The target is a serine protease from Micrococcaceae, and the sequence used here may be a single domain of the protein. The binder is a 114-residue nanobody (VHH).

Target sequence: MDFEKVVAPLLTLVPGTDIVRFGSGFFVRISGEVFLTTTAHLCDFELAPRAEWDVWANQIFLIDTKSSLGEGEMTTLANFELFTPDHDNERVPRFKYLLRAERPGTIADLILIPIQTDNPVLDMYDAFDLPADIGAHMAGEMVTQLGRRSDFPALSVAQHHSTQSAGPVRIMFPNGQEGDSGGPAIDKGGNLVGMNVGSHVNLSDHAMLMSPEAIVALAASVNGVVPNWPQFAPAS

Starting nanobody sequence: DVQLQESGGGLVQAGGSLRLSCAASGSTSRIFSMGWWRQAPGKEREFVARIFLKTTTDLADSVKGRFTISIDSAENTLALQMNRLKPEDTAVYYCFAISNDKYWGQGTQVTVSS

The predicted pose of the binder on its target:
């Protein structure tokens, strides 16, 4: 497995501010559809308790790793618009989402951005085929975190181990670092254990992973996230 | 570390123009964004303009159409062209740069007399 082709270095800009956020993402294929997977908090400046799209980034920039290592100039490989251009001064999301504040007591820091299957970015990055590539989460088993950390956009690889689960969340030790958020954690076979979403709420030395099952469930959801986003409503 | 040096501030009549510059030195290869904030006496800092990856610009509504932000890609020198200046534009203008951390310049005074 070529880790450079698994974890994508992502940046966002919040309009009208100096806020630049960086993090990680990866691609999944579910029932023939491809999504860019990352955290909602990469895009939402306020980590708002509800969908307040005015404070969200307009797009995600995928950074070209070849141009940005060492003394090279930082450039983009691709960008993904988060909202459709809309008439009524309302931003309409082009992504499926679970927001933490909308689901108290459940980790909800996940967005799925649909990617056209002929998009050239898919020649540069591999996707996990879900549910087939769902990795095991067994206490004590080794887990490898892939991320784009403080040496952004350089690849970072770190070893962790699985601990417990809590609903849609898998937990690992030790905690990750800034920039690991949105990045995949994988087992020895290269299968997806989960997506890093940050520190555990009560165990600050542990990290939370959004489970691959939660990713699959969000991808399959119908009218559950954004009622006026019909391109993601399933056909009955 | 990144060091930022502003220049080009001064006194100008309303309706006039000024060009601010900000030279970045040090560990500049990983800078993602550069821009300007301003702070008028007794007021909070206000976002003015930003350029991301030397191509994507964003300007505050209060300066759109009057100010232009650009960067000299060879020298990592940021410029803010300020036209049709108003007394309300009077402030200390701070350059910023963002990489893995955020860096600020010392500020340059712009005074627009009526």
């Amino acid at each position: 497995m070529d880790f450079e082709k698994v974890v994508a270095p992502l940046l966002t800009l919040v309009p009208g501010t100096d806020i630049v956020r960086f993090g990680s993402g990866f691609f999944v294929r579910i029932s023939g559809e491809v999504f860019l997977t990352t955290t909602a908090h990469l895009c939402d400046f306020e980590l708002a308790p509800r969908a307040e799209w005015d404070v969200w980034a307009n797009q995600i920039f995928l950074i070209d790793t070849k141009s940005s290592l060492g003394e090279g100039e930082m450039t983009t490989l691709a960008n993904f618009e988060l909202f459709t251009p809309d008439h009524d001064n309302e931003r309409v999301p082009r992504f499926k989402y679970l927001l933490r504040a909308e689901r108290p007591g459940t980790i909800a820091d996940l967005i799925l951005i649909p990617i056209q299957t002929d998009n050239p970015v898919l020649d540069m990055y591999d996707a996990f085929d879900l549910p087939a590539d769902i990795g095991a989460h067994m206490a004590g088993e080794m887990v490898t975190q892939l991320g784009r950390r403080s040496d952004f956009p350089a690849l970072s690889v770190a070893q962790h181990h699985s601990t417990q689960s809590a609903g849609p969340v898998r937990i690992m030790f030790p905690n990750g670092q800034e920039g690991d958020s949105g990045g995949p954690a994988i087992d020895k076979g290269g299968n997806l254990v989960g997506m890093n979403v940050g520190s555990h709420v009560n165990l600050s030395d542990h990290a939370m992973l959004m489970s691959p099952e939660a990713i699959v469930a969000l991808a399959a959801s119908v009218n559950g996230v954004v009622p006026n986003w019909p391109q993601f409503a399933p056909a009955s | 570390d990144v060091q930022l040096q502003e220049s080009g501030g001064g006194l100008v009549q309303a309706g006039g123009s000024l060009r601010l510059s900000c030279a970045a030195s040090g560990s500049t290869s990983r800078i993602f964004s550069m821009g300007w904030w301003r702070q008028a006496p007794g007021k909070e800092r206000e976002f003015v303009a930003r350029i991301f990856l030397k191509t994507t610009t964003d300007l505050a509504d209060s300066v759109k159409g009057r100010f232009t932000i650009s960067i000299d890609s060879a020298e990592n020198t940021l410029a803010l062209q300020m036209n049709r200046l108003k007394p309300e534009d009077t402030a200390v203008y701070y350059c910023f740069a963002i990489s893995n951390d955020k860096y600020w310049g010392q500020g340059t005074q712009v005074t627009v007399s009526s």

Residues are numbered sequentially along each chain, not by an antibody scheme. The site on the target combines hydrophobic strand residues (L11, L13, V20, F61, I63) with loops spanning V14 to I19 and L69 to T76. The starting nanobody meets it with all three CDRs and with framework residues W37 and F47. All structures and outcomes here are computed, and no affinity has been measured. Each step makes substitutions in the parent, the best nanobody so far, and is judged against it.

Step 1 combines R50K and L53S in CDR2, and the variant ranks lower. In the parent, R50 rests on target L13 and hydrogen bonds to the backbone of T17, while L53 lies against target M74, T75 and T76. The variant cannot be placed reliably. Lysine has fewer hydrogen-bond donors than arginine and serine offers little nonpolar surface, so either could be responsible.

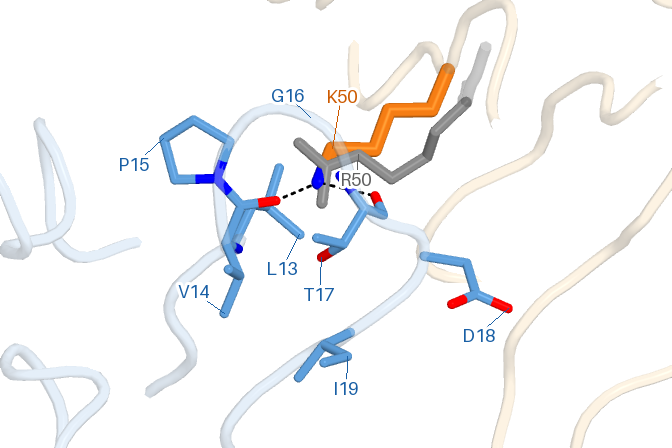
Binder R50K near target L13 and V14 to I19, with the old side chain in gray, the new one in orange and target residues in blue. Only one of the repeated predictions is pictured each time, with dashes for its possible hydrogen bonds; the discussion ignores those that don't recur across predictions.

Step 2 introduces F52V in CDR2, which is predicted to be deleterious. The parent's phenylalanine sits on a hydrophobic patch formed by target L11, L13 and F61. No dependable binding mode emerges for the variant, but valine is plausibly too short to cover this patch.

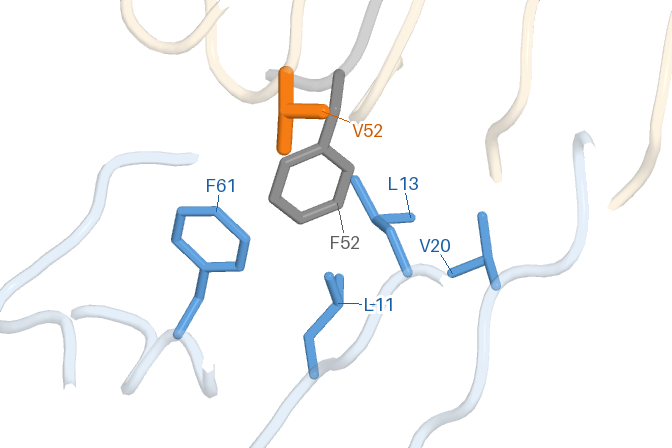
Binder F52V with target L11, L13, V20 and F61.

In step 3, R30P in CDR1 accompanies L53R, and predicted affinity is much lower. The parent's R30 forms a salt bridge with target D151, which proline cannot make, and arginine at 53 puts a charge where leucine meets target M74 to T76. The variant's placement is uncertain, and the two effects cannot be separated.

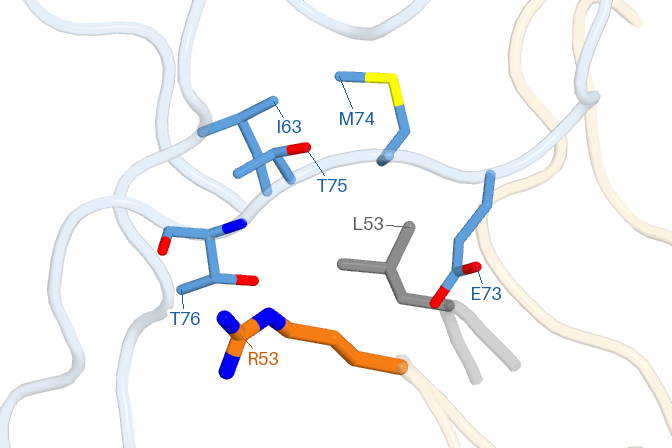
Binder L53R with target I63 and E73 to T76.

Step 4 pairs R30S with D58G in CDR2, giving a variant that is far less likely to bind, by the model. It gives up both the arginine that pairs with target D151 and the aspartate that hydrogen bonds to the backbone of target G16. With no trustworthy model of this complex, it is unclear which loss matters more.

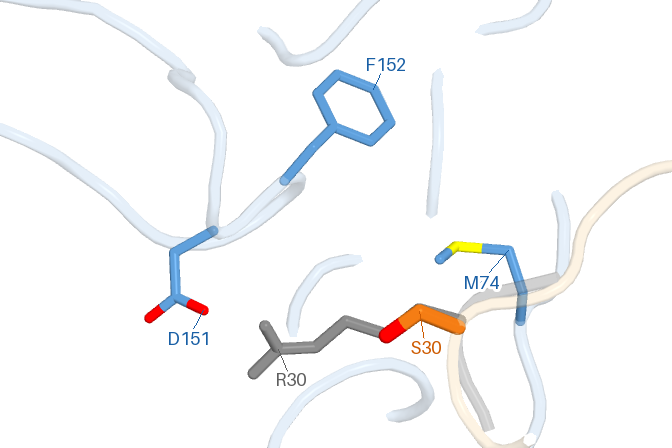
Binder R30S, with the variant laid onto the parent's pose, near target M74, D151 and F152.

Step 5 tests F32K in CDR1, which underperforms in silico by a wide margin. F32 nestles among target L11, V20 and M74, and the lysine variant finds no well-defined position. Placing a charge among these nonpolar side chains is probably costly.

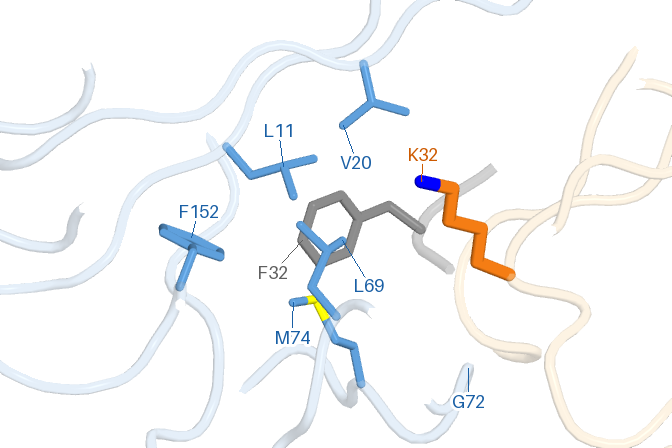
Binder F32K with target L11, V20, L69, G72, M74 and F152.

Step 6 makes L53M, and the variant ranks higher. Methionine touches the same target residues as leucine, M74, T75 and T76, so the contacts alone do not explain the gain. Its flexible, unbranched chain may follow this loop more closely while remaining nonpolar. The L53M design becomes the parent.

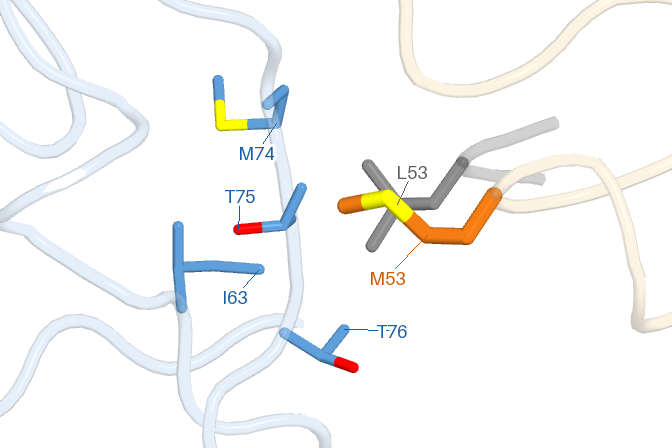
Binder L53M with target I63, M74, T75 and T76.

Step 7 applies F52V to this new parent, and predicted affinity is much lower. F52 still covers target L11, L13 and F61 in the parent, and the valine variant again cannot be positioned with confidence. Methionine next door evidently does not compensate for the missing ring.

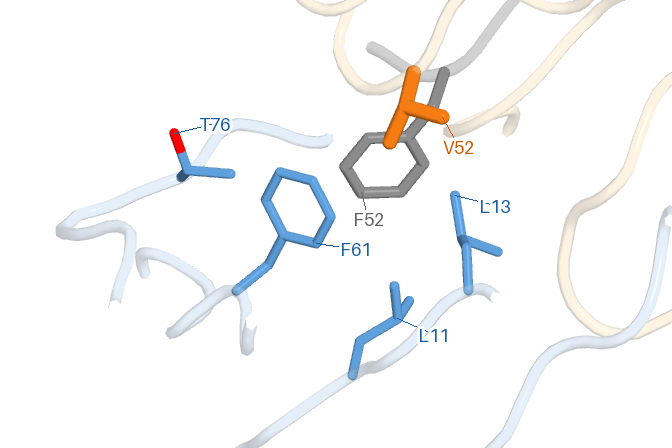
Binder F52V with target L11, L13, F61 and T76.

In step 8, I98F in CDR3 is predicted to be strongly deleterious. The parent's isoleucine leans against target D18, whereas the variant's contacts cannot be determined reliably. A rigid ring may be too bulky for the space beside this loop.

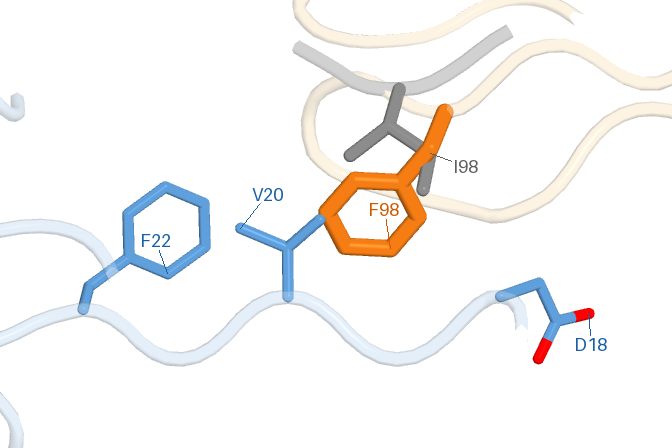
Binder I98F with target D18, V20 and F22.

Step 9 joins T56Y in CDR2 with K102V in CDR3, and the pair underperforms in silico. Tyrosine settles against target F61, which threonine only grazes. Valine, however, loses the salt bridge and nearly all the packing that K102 has with target D18, and binder F32 slips off target L11. The lost charge pair may outweigh the added packing, although neither substitution is tested alone.

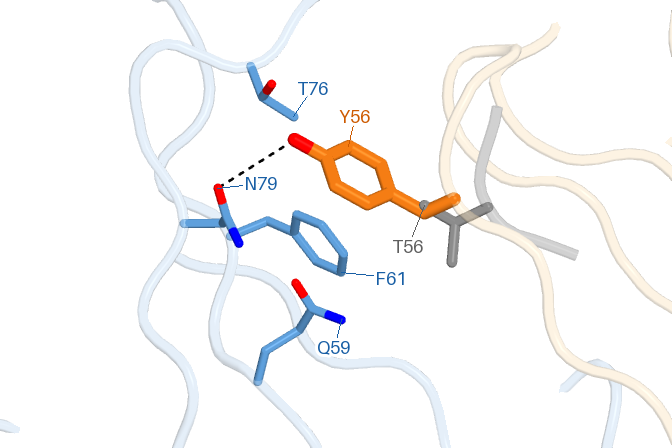
Binder T56Y with target Q59, F61, T76 and N79.

Step 10 introduces F52W, and the variant ranks far lower. Tryptophan keeps an aromatic ring at the position facing target L11, L13 and F61, yet yields no credible arrangement of the complex. Aromatic character alone seems insufficient, and the larger indole may not fit.

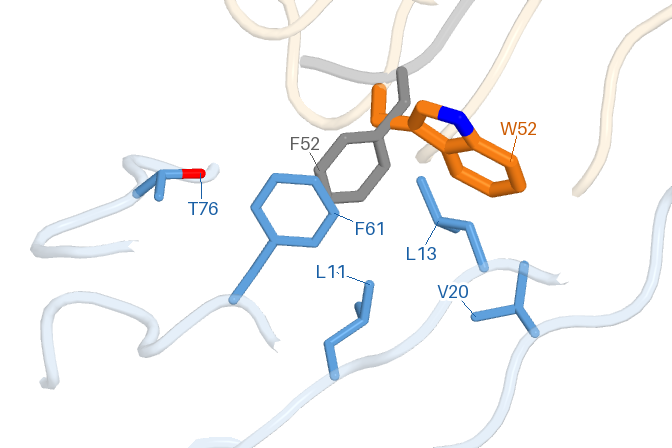
Binder F52W with target L11, L13, V20, F61 and T76.

With F52M in step 11, the nanobody is much less likely to bind, by the model. Methionine is hydrophobic and close to phenylalanine in volume, but this variant's placement is also unresolved. Taken with valine and tryptophan, the result suggests that target L11, L13 and F61 favor both the size and the flat shape of a phenyl ring.

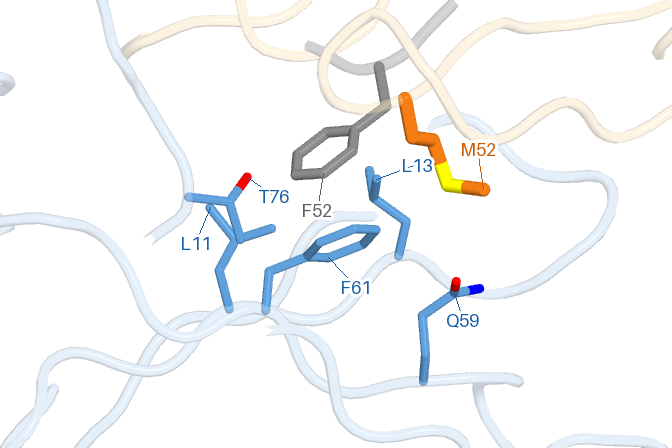
Binder F52M with target L11, L13, Q59, F61 and T76.

Step 12 makes T56V, which is predicted to be beneficial. Valine has nearly the shape of threonine, with a methyl in place of the hydroxyl, and turns a glancing contact with target F61 into real packing. A nonpolar group probably suits that ring better. Binder F32 loses target L11 here too, so that loss is unlikely to explain step 9 by itself. T56V is carried forward with L53M.

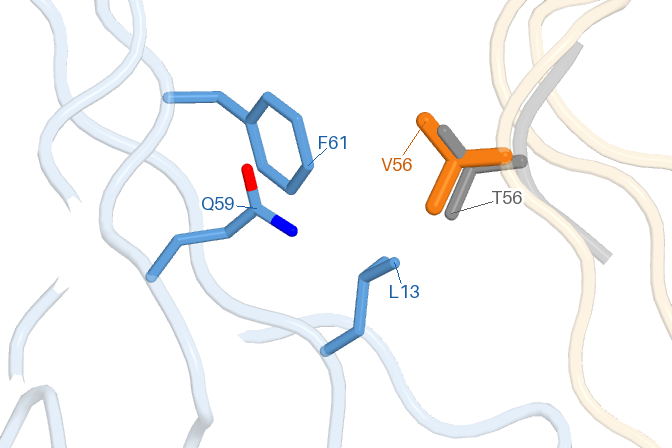
Binder T56V with target L13, Q59 and F61.

Step 13 combines F32W and R50T, and predicted affinity is much lower. Tryptophan keeps the contacts F32 now has with target V20, F22 and M74, and adds L11 and F152. Threonine only brushes target L13 and T17, losing the packing and backbone hydrogen bond of R50. Elsewhere, binder F52 and I98 gain target V20, and binder M53 trades target T76 for I63. The broader hydrophobic contact may fail to repay the loss of arginine, or tryptophan may itself disturb the fit.

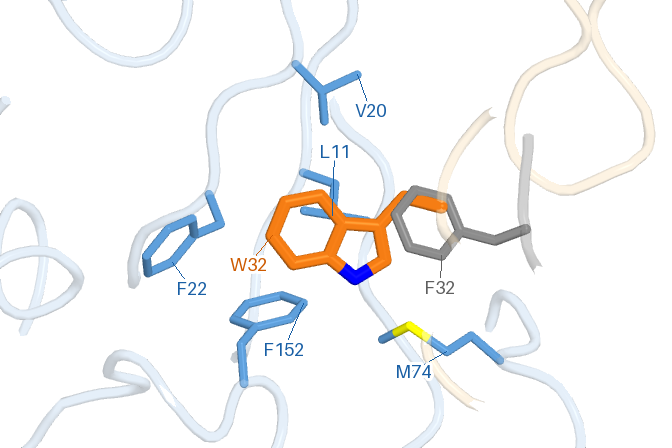
Binder F32W with target L11, V20, F22, M74 and F152.

In step 14, S29R in CDR1 ranks lower. Serine hydrogen bonds to the backbone of target E71, while arginine bonds to the backbone of G70 instead and lies along E71 and G72. These contacts do not account for the decline, though immobilizing a long, flexible side chain may cost more than it returns.

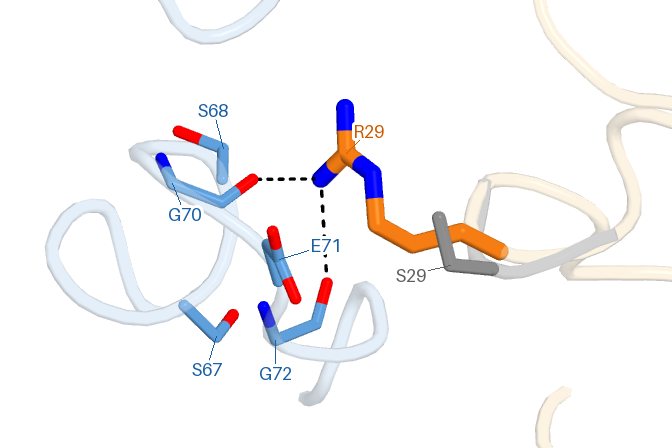
Binder S29R with target S67, S68, G70, E71 and G72.

Step 15 pairs R30G with D58E, and the variant outperforms the parent in silico. In this parent, R30 hydrogen bonds to the backbone of target F152, and glycine leaves only a faint contact with target G70 and G72. Glutamate preserves the hydrogen bond to the backbone of target G16, and its extra methylene allows packing against P15. Binder F32 exchanges target F22 for L69, binder W37 gains target T17, and binder N100 gains target G70, while binder K54 loses its salt bridge with target E73. Glycine may let CDR1 resettle and glutamate may grip its loop better, but neither can be credited separately. Both are kept in the new parent.

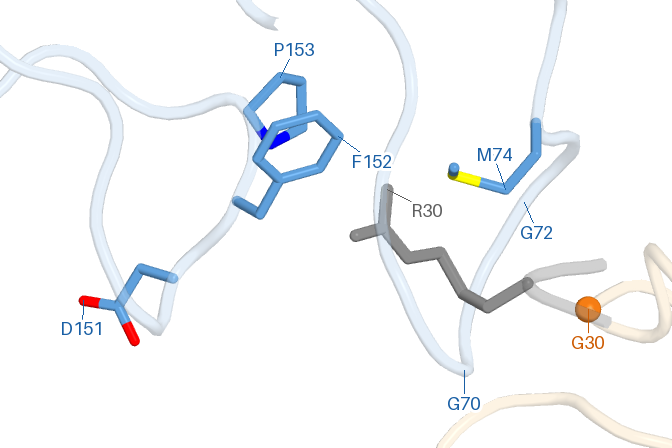
Binder R30G with target G70, G72, M74, D151, F152 and P153.

In step 16, M53F together with I98F is predicted to be strongly deleterious. F53 retains target M74 and T76 and reaches F61 and I63, but leaves T75, while F98 shifts from target D18 to V20. Binder F32 trades target L69 for L11 and binder W37 gains target G16, but binder F47 loses target T17 and binder R50 loses target L13. The two rings may push the nanobody out of register. Since I98F alone ranks far lower in step 8, the effect of M53F remains unknown.

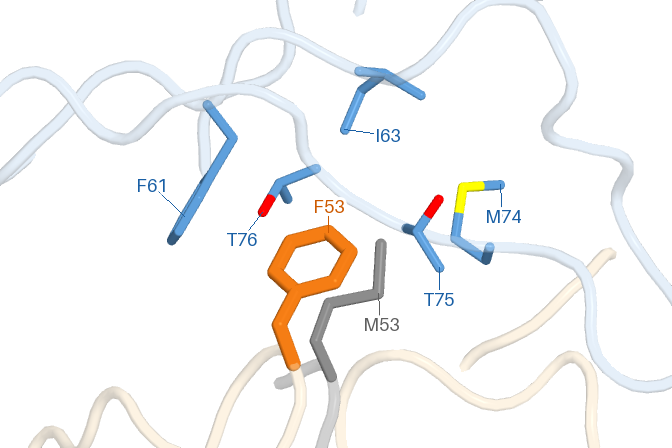
Binder M53F with target F61, I63, M74, T75 and T76.

Step 17 introduces S99A in CDR3, which is predicted to be neutral. Serine skims target L69 and G70, alanine skims only L69, and binder I98 loses its packing on target D18. The hydroxyl appears to contribute little, and the parent is retained.

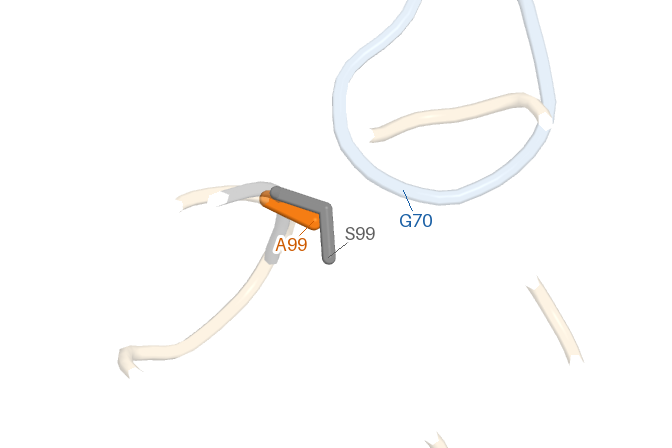
Binder S99A with target G70.

The best design overall is that of step 15, carrying R30G, L53M, T56V and D58E. It ranks far higher than the starting nanobody, and its predicted interface is of moderate confidence.

Final nanobody sequence: DVQLQESGGGLVQAGGSLRLSCAASGSTSGIFSMGWWRQAPGKEREFVARIFMKTVTELADSVKGRFTISIDSAENTLALQMNRLKPEDTAVYYCFAISNDKYWGQGTQVTVSS

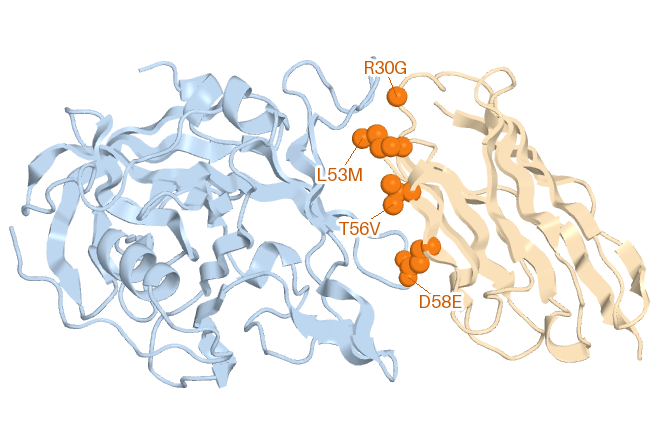
The whole final complex, with the target in pale blue, the binder in pale orange and side chains that differ from the start as orange spheres.

The predictions favor a hydrophobic center with closely matched side chains. Binder position 52 is best as phenylalanine over target L11, L13 and F61, with valine, methionine and tryptophan all ranking lower. Binder F32 supplies a second ring against target V20, L69 and M74. Beside these, the model prefers flexible methionine at 53 along target M74 to T76, and small, nonpolar valine at 56 against target F61.

On the target loop from V14 to D18, the favored design uses long polar side chains that both pack and make specific bonds. Binder R50 bonds to the backbone of target V14 and T17, binder E58 to the backbone of target G16, and binder K102 pairs with target D18, although each is varied only alongside another substitution. Binder W37, F47, F96 and I98 add packing around this loop. Arginine at binder position 30 is dispensable, at least as glycine together with E58, and position 99 accepts serine or alanine. The predictions argue against lysine at 32, phenylalanine at 98 and arginine at 29, and against adding bulk merely to touch more of the target.